Researcher: A methionine ringed by the binder's aromatic side chains marks this site on the target, a PUB domain-containing protein from Solanaceae.

The target sequence is: MAATNILLQCGDRGTLLGSAAEAQQHAQEFCHTNYYESQEAIRFIVCYNCGHKCSCETESVIHSRKSGHTEFYDRTAEVTEEAARRNRANIRQMLRVAIDRLDEADTSEGARRQQQQQLGLPSRPVLQEGQSSLTLAAKVEQMAECLRTIQQNSMDDAAKVMQAFNSLRMFVRNIATNPDEEKYRKIRISNTAFQARVGHLRGGIEFLEVCGFERTIGGEHLYMQRENVDSDVLYAAANVLNNAIGNA

The starting minibinder, 70 residues long, is: SPSESFESIKNFLKEEISKLSKRLNEDPESVSDDEYLKLIFLEEPFDDLIFFRDVYDTDDVSAFLDFLSS

Modelled complex:
């Protein structure tokens, strides 16, 4: 959980909200219309009297004024970064289930899913690792340096760094799990979404180049030829990224 | 169509946020700490969906589901 996230806050209830969509939903449910930017720390505060959960200290103060309840328990120190990461994973899993249900209502999509259930990421052979360890170690160091460069040049925006790391992980994993799919091995450099998350940041394109991407003639794409896909390199990149995401 | 599937997922997310918010207001003890944290940060996976669609120039929701499964 990044302490530098700027949240929206309901001026009537004090609830911290992570996005405009959450604020709109809150407004529809509670008929509250007064929202402002907040840098208040996320807290896990619970009213002993009624169990009302407060996302911050301001919300607990407002609850106390409205309800007359005065006993609160602050569980913020008990909630860990691991629990927050687990909740993000649970949300992504819930979305997967929901998307599968929508696709199953479309009969043509259901047949494709059954055929792909046996595909998985292959185990890394020990002999393959030993044969390329010197070159791989150098690439791992280059990958780590690219990520440090991203962090150092965006020190005031931890959310942007996390977004970049997650985007790089997406590129790596999509190739590792689908090495024959050309769409995952081709990135248009001028793509505005790519530039905003990765290409604009020093180190972003360089990380992908260490993974095996090359600039095409004319400079329009990053492209990884099928024969250049190296699963040892991609697994190492995923591990470097996972470590950086977990330590941020 | 893929654009209709995208809108359906968007509407589903809005509905799940609304349901969880209602439970929190009406019966806060039934909402676990994990569900409470989920309510605060439900928008993050939606932003990843938009990025996936834009960067790969595809409406293939099944490919996005495979990305999320890790």
């Amino acid at each position: 959980m990044a302490a530098t996230n700027i949240l929206l806050q309901c001026g009537d209830r004090g609830t911290l909200l992570g996005s405009a969509a959450e604020a709109q939903q809150h407004a529809q449910e509670f008929c509250h219309t007064n929202y402002y930017e907040s840098q208040e720390a996320i807290r896990f505060i619970v009213c002993y009297n009624c169990g009302h959960k407060c996302s911050c200290e301001t919300e607990s103060v407002i609850h106390s004024r409205k309800s007359g309840h005065t006993e609160f328990y602050d569980r913020t120190a008990e909630v860990t970064e691991e629990a927050a990461r687990r909740n993000r994973a649970n949300i992504r899993q819930m979305l997967r289930v929901a998307i599968d249900r929508l696709d199953e209502a479309d009969t043509s999509e259901g047949a494709r899913r059954q055929q792909q259930q046996q595909l998985g990421l292959p185990s890394r052979p020990v002999l393959q690792e030993g044969q390329s360890s010197l070159t791989l170690a150098a690439k791992v160091e280059q990958m780590a340096e690219c990520l440090r460069t991203i962090q150092q040049n965006s020190m005031d925006d931890a959310a942007k760094v996390m977004q970049a790391f997650n985007s790089l992980r997406m590129f790596v994993r999509n190739i590792a799990t689908n090495p024959d799919e050309e769409k995952y091995r081709k990135i248009r450099i001028s793509n505005t979404a790519f530039q905003a998350r990765v290409g604009h940041l020093r180190g972003g394109i360089e990380f992908l180049e260490v993974c095996g991407f090359e600039r095409t003639i004319g400079g329009e794409h990053l492209y990884m030829q099928r024969e250049n896909v190296d699963s040892d390199v991609l697994y190492a990149a995923a591990n470097v990224l996972n470590n950086a995401i977990g330590n941020a | 169509s893929p654009s209709e599937s995208f809108e359906s997922i968007k509407n589903f997310l809005k509905e799940e946020i609304s349901k969880l918010s209602k439970r929190l207001n009406e019966d806060p003890e039934s909402v676990s700490d994990d569900e409470y944290l989920k309510l605060i940060f439900l928008e993050e996976p939606f932003d990843d969906l938009i990025f996936f669609r834009d960067v790969y120039d595809t409406d293939d929701v099944s490919a996005f589901l495979d990305f999320l499964s890790s």

How do they meet?

Modeller: Every structure and outcome here is a computed prediction about the interface, and none is measured. That methionine is the target's Met170. The binder's second helix runs from the target's Phe44 and Lys53, past Ile91, to Met170 and Arg197, with the first and third helices adding contacts alongside.

Researcher: Is the variant with S32E and D33Q expected to keep, gain or lose binding?

Modeller: It is likely to lose binding. Where helix 2 begins, binder Ser32 grazes target Lys53, and binder Asp33 forms salt bridges with target Lys53 and Arg75. The variant has no reliable placement, so blaming the lost charge at 33 is only an inference. The starting design stays.

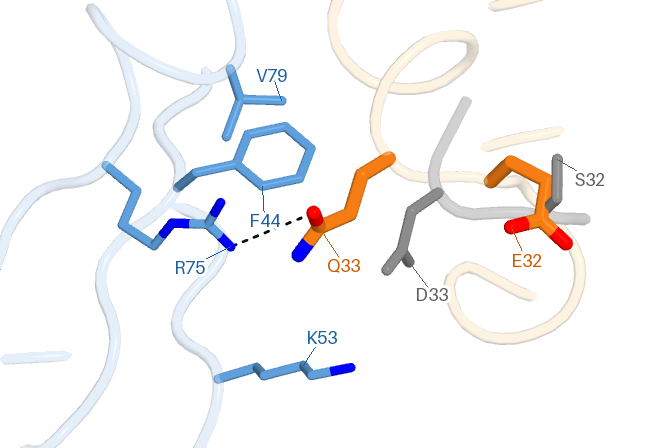
S32E and D33Q are shown with old side chains gray, new ones orange, and target Phe44, Lys53 and Arg75 blue. Dashes in these pictures mark polar contacts in a single prediction; the discussion ignores those that don't recur across predictions.

Researcher: Weaker or stronger: the binder with D34L and F51I?

Modeller: Weaker, by prediction, so neither is kept. In helix 2, Asp34 only brushes target Asn90, whereas Phe51 nestles among target Ser167, Met170, Phe171, Ala193 and Arg197. A smaller, branched isoleucine may fill that pocket poorly, though the variant's pose is uncertain.

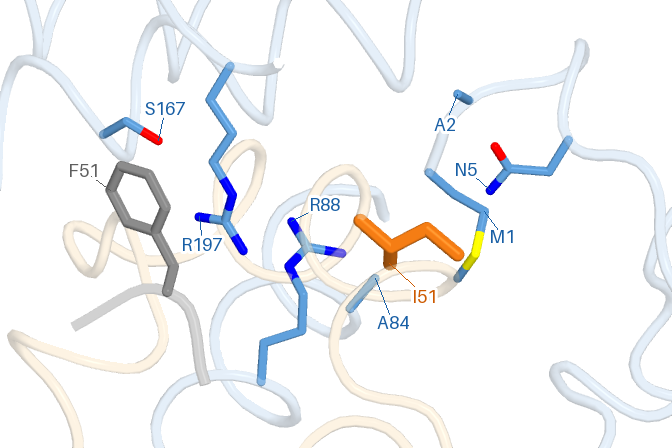
F51I is overlaid on the earlier pose, with target Ser167 and Arg197 among the residues drawn.

Researcher: Could Y36F, L37D and K38F give the binder a tighter hold?

Modeller: No, a looser hold is predicted, and the starting design remains. In helix 2, Tyr36 hydrogen-bonds to the backbone of target Cys54 and Ser55, Leu37 rests on target Phe44 and Ala83, and Lys38 on target Met94. No dependable pose emerges. Removing the tyrosine hydroxyl and putting a charge against a nonpolar patch are both plausible costs.

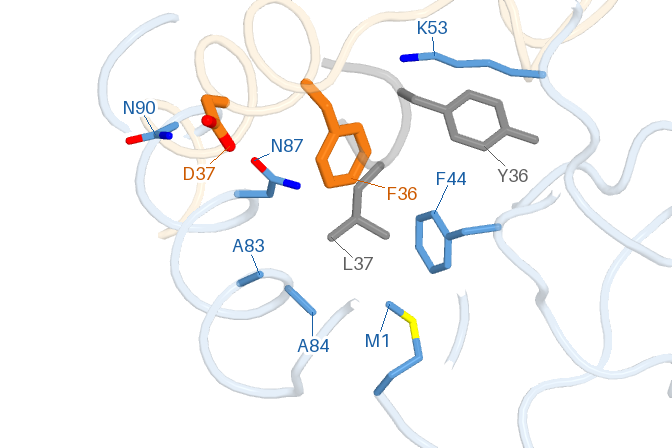
Y36F and L37D are overlaid on the earlier pose, with target Phe44, Lys53 and Ala83.

Researcher: Do D47N and F52M leave binding intact?

Modeller: Yes, and predicted binding improves greatly, making this the best design so far. Both helix 2 positions keep their partners: 47 a backbone hydrogen bond to target Arg197, and 52 its packing against target Met170. The binder shifts, bringing its Phe12 onto target Leu95 and its Lys14 into a hydrogen bond with target Gly18's backbone. Flexible methionine may ease that settling, but neither change is isolated.

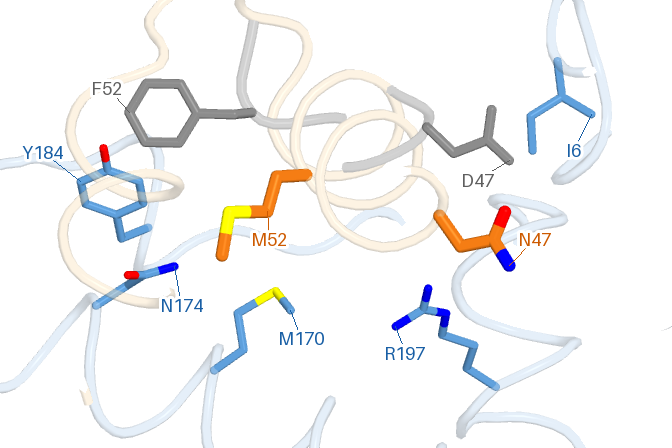
D47N and F52M appear with target Met170, Asn174, Tyr184 and Arg197.

Researcher: Should I expect Y36V with A63L to keep, gain or lose binding?

Modeller: Expect a large loss, so both are dropped. Binder Tyr36 lies against target Phe44 and Lys53 and bonds to the target backbone at Arg43, Cys54 and Ser55. Ala63, in helix 3, touches target Tyr184. The variant cannot be placed confidently, but valine lacks tyrosine's reach and hydroxyl, and leucine might crowd its neighbor.

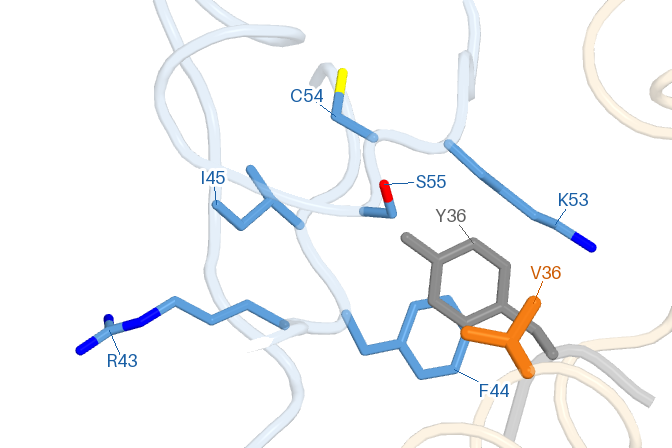
Y36V is overlaid on the earlier pose beside target Arg43, Phe44, Cys54 and Ser55.

Researcher: Is the binder weaker or stronger with D33Y and M52Q?

Modeller: Much weaker in the prediction, and neither carries forward. Binder Asp33 pairs with target Lys53 and Arg75, and binder Met52 leans on target Met170. The changes remove a charge and make a greasy side chain polar. Either could hurt, and there is no trustworthy pose to consult.

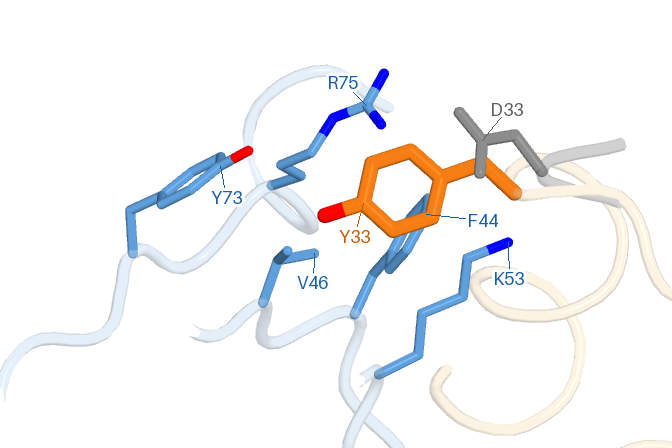
D33Y is overlaid on the earlier pose near target Phe44, Lys53 and Arg75.

Researcher: Could S5E tighten the hold?

Modeller: Yes, the modelled hold is tighter, and Glu5 is kept. Ser5, early in helix 1, has no steady target partner. The glutamate sits near target Asp103, a like charge, so the contacts do not explain the gain.

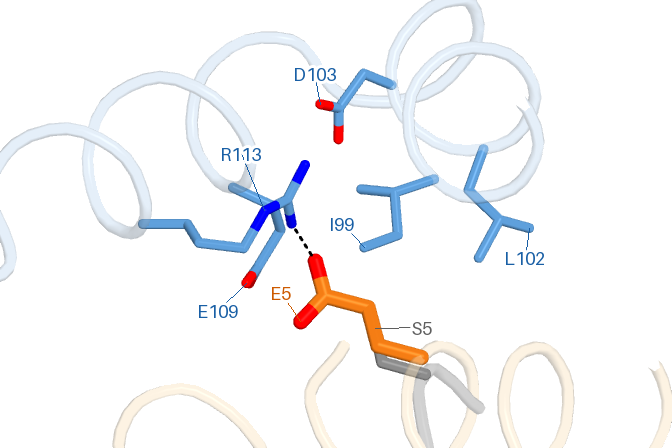
S5E is shown with target Leu102, Asp103 and Arg113.

Researcher: Does binding survive D48V, Y56M and S69Q?

Modeller: No, predicted binding is badly impaired, and all are discarded. In helix 2, Asp48 forms a salt bridge with target Arg197, while Tyr56 hydrogen-bonds to target Asn174 amid Phe171, Lys183 and Tyr184. Ser69, in helix 3, touches target Arg92. The new pose is unreliable, but valine and methionine probably cannot replace those polar links.

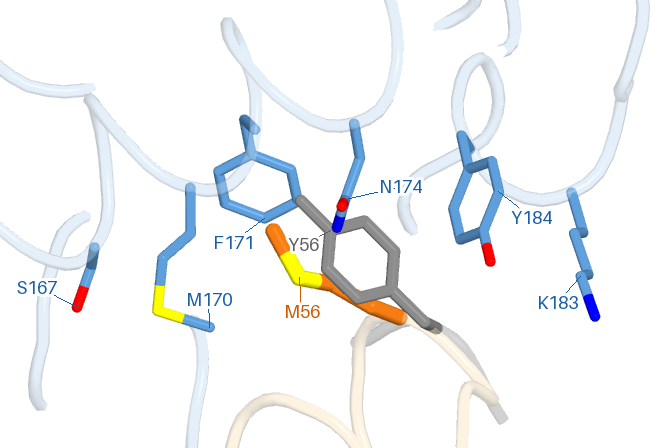
Y56M is shown with target Phe171, Asn174, Lys183 and Tyr184.

Researcher: Is the variant with E43K and F67Y likely to keep, gain or lose binding?

Modeller: Likely to gain it, and both join the best design so far. In helix 2, Glu43 touches target Ala41 and bonds to the backbone of target Ile42. Lys43 instead hydrogen-bonds to target Ser55 and pairs with target Glu59. In helix 3, position 67 keeps target Met170 and trades Asn166 for Arg88. The new charge pairing may help, but the whole pose also shifts, so credit is uncertain.

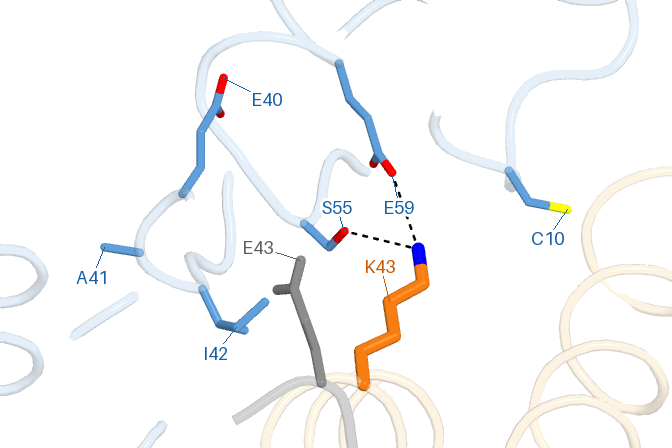
E43K appears with target Ala41, Ile42, Ser55 and Glu59.

Researcher: Weaker or stronger with I40M and F51W?

Modeller: Weaker, as modelled, so neither stays. In helix 2, Met40 keeps isoleucine's contacts with target Ile42, Phe44 and Val79. Trp51 occupies the same pocket as phenylalanine and adds a hydrogen bond to target Ala193's backbone. However, the binder moves and its Asp33 loses target Arg75, suggesting that a local gain can cost contacts elsewhere.

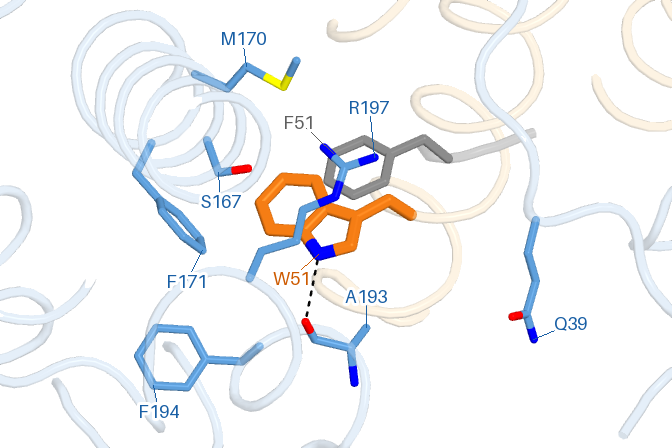
F51W is shown among target Met170, Phe171, Ala193 and Arg197.

Researcher: Could F12I and F46Y give a firmer hold?

Modeller: No, the predicted hold stays similar, and they are not adopted. In helix 1, Ile12 covers target Met94 and Leu95 as phenylalanine does, so a ring seems optional there. In helix 2, Phe46 presses on the target's own Tyr36, which Tyr46 only skims.

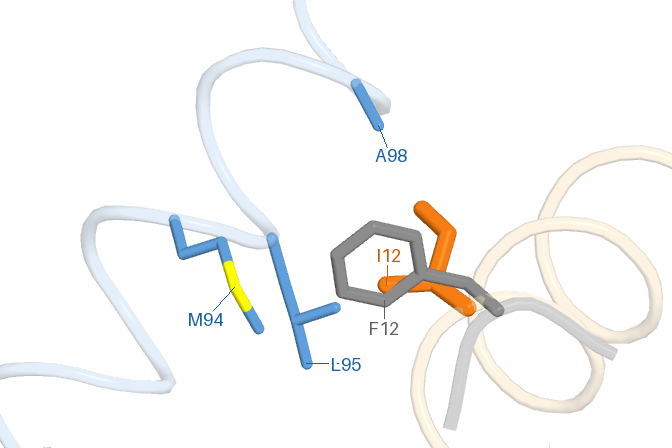
F12I is shown beside target Met94, Leu95 and Ala98.

Researcher: Do L65Y and L68F leave binding intact?

Modeller: No, computed binding falls sharply, so the helix 3 leucines stay. Both contact target Arg92, and Leu68 also meets target Arg88. Tyr65 instead reaches target Ile99, Arg113 and Gln117, while Phe68 leaves Arg88 and adds target Leu95, Ile99 and Gln117. The binder shifts, and its Ile9 and Ile40 lose target Leu95 and Val79, respectively. The bulkier rings may pull it out of register.

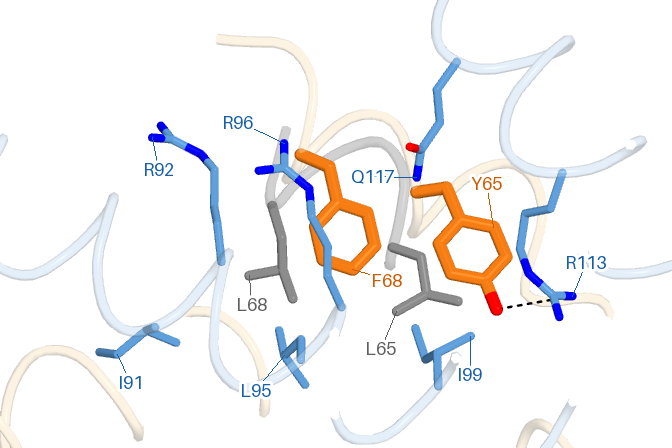
L65Y and L68F appear with target Arg92, Leu95, Ile99, Arg113 and Gln117.

Researcher: Would you expect D33Y with E44I to keep, gain or lose binding?

Modeller: A heavy loss is expected, and neither is retained. Binder Tyr33 gives up the salt bridge to target Arg75 and hardly reaches target Phe44. In helix 2, Glu44 grazes target Ile42 and Ala84, while Ile44 finds no steady partner. The pose moves, and binder Tyr36 loses target Phe44 and Cys54. Asp33 may help seat this end of the helix.

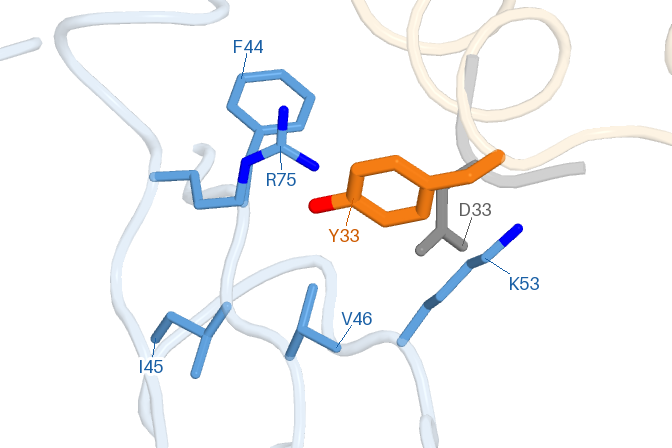
D33Y is shown near target Phe44, Lys53 and Arg75, with the old binder overlaid on the new pose.

Researcher: Weaker or stronger with K38F alone?

Modeller: Neither, by prediction, so the best design so far stands. Lys38, in helix 2, has no steady target contact at this stage, and phenylalanine merely brushes target Asn87, perhaps burying too little surface to matter.

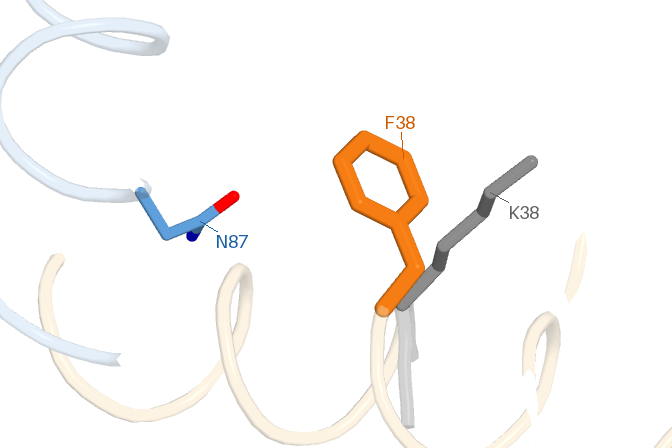
K38F is shown with target Asn87.

Researcher: Could S18N, K38F and P45A together tighten the hold?

Modeller: Yes, a tighter hold is predicted, and all are kept. Position 18, in helix 1, has no steady contact before or after. Binder Phe38 now settles against target Asn90, Ile91 and Met94, Ala45 keeps proline's contact with target Ile91, and binder Glu44 and Tyr67 gain polar links to target Arg88. Since K38F alone is neutral, removing proline from helix 2 may help the ring seat, though S18N could contribute.

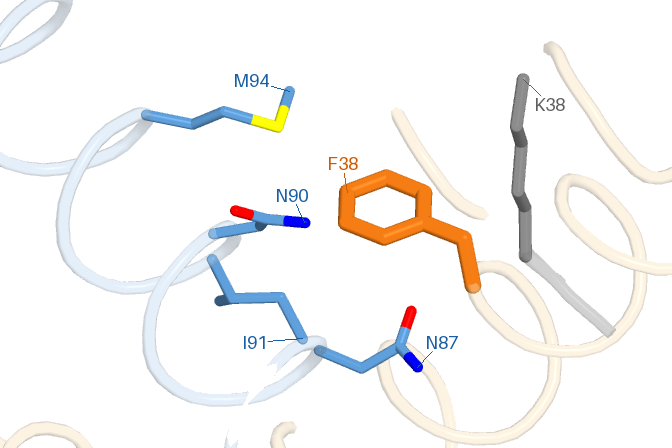
K38F appears with target Asn87, Asn90, Ile91 and Met94.

Researcher: Is binding left intact by F12Y, L13F and D60L?

Modeller: No, they impair predicted binding and are set aside. In helix 1, Tyr12 keeps target Met94, Leu95 and Ala98, and Phe13 covers target Ile91 and Leu95, where leucine only grazes Ile91. Loop position 60 swaps a salt bridge with target Lys183 for contact with target Tyr184. Binder Phe38 and Glu44 also lose target Met94 and Arg88, respectively. These losses may outweigh the added packing.

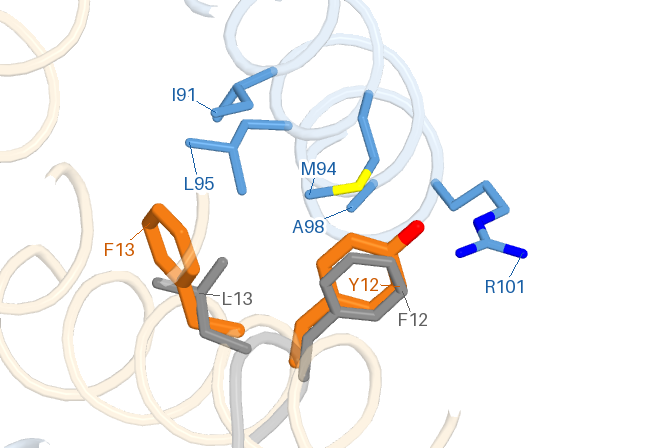
F12Y and L13F are shown with target Ile91, Met94, Leu95 and Ala98.

Researcher: Which design is best overall?

Modeller: The one carrying S5E, S18N, K38F, E43K, P45A, D47N, F52M and F67Y. It is predicted to bind far better than the start, with a confidently modelled interface.

Its sequence is: SPSEEFESIKNFLKEEINKLSKRLNEDPESVSDDEYLFLIFLKEAFNDLIFMRDVYDTDDVSAFLDYLSS

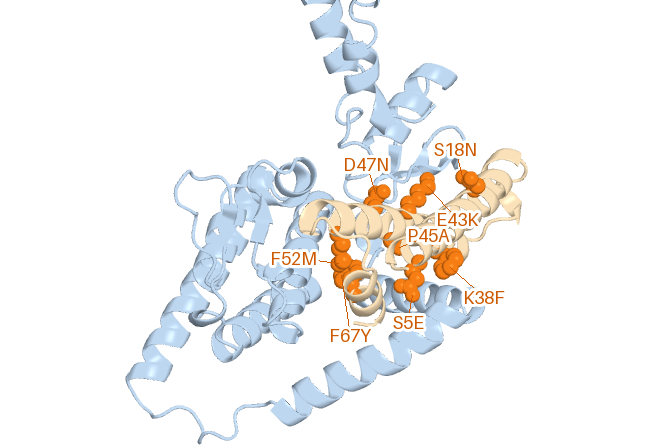
The final complex shows the target in pale blue, the binder in pale orange, and side chains that differ from the start as orange spheres.

Researcher: What does this target want from a binder?

Modeller: The predictions favor aromatic anchors along helix 2: Tyr36 bonding to the target backbone at Cys54 and Ser55, Phe51 in the pocket by target Met170, and Tyr56 bonding to target Asn174. They favor complementary charges, with binder Asp33, Lys43, Glu44, Asp48 and Asp60 facing target Arg75, Glu59, Arg88, Arg197 and Lys183, respectively. Nonpolar side chains at binder positions 12, 38 and 45 suit the target's Ile91, Met94 and Leu95, and a flexible methionine at 52 suits its Met170. Binder Glu5 is favored for reasons that remain unclear.

They disfavor variants that strip those hydroxyls or paired charges, resize binder Phe51, or put rings at 65 and 68. Most changes come in groups, so these preferences are inferences, and any added contact has to be weighed against what a shifted pose gives up.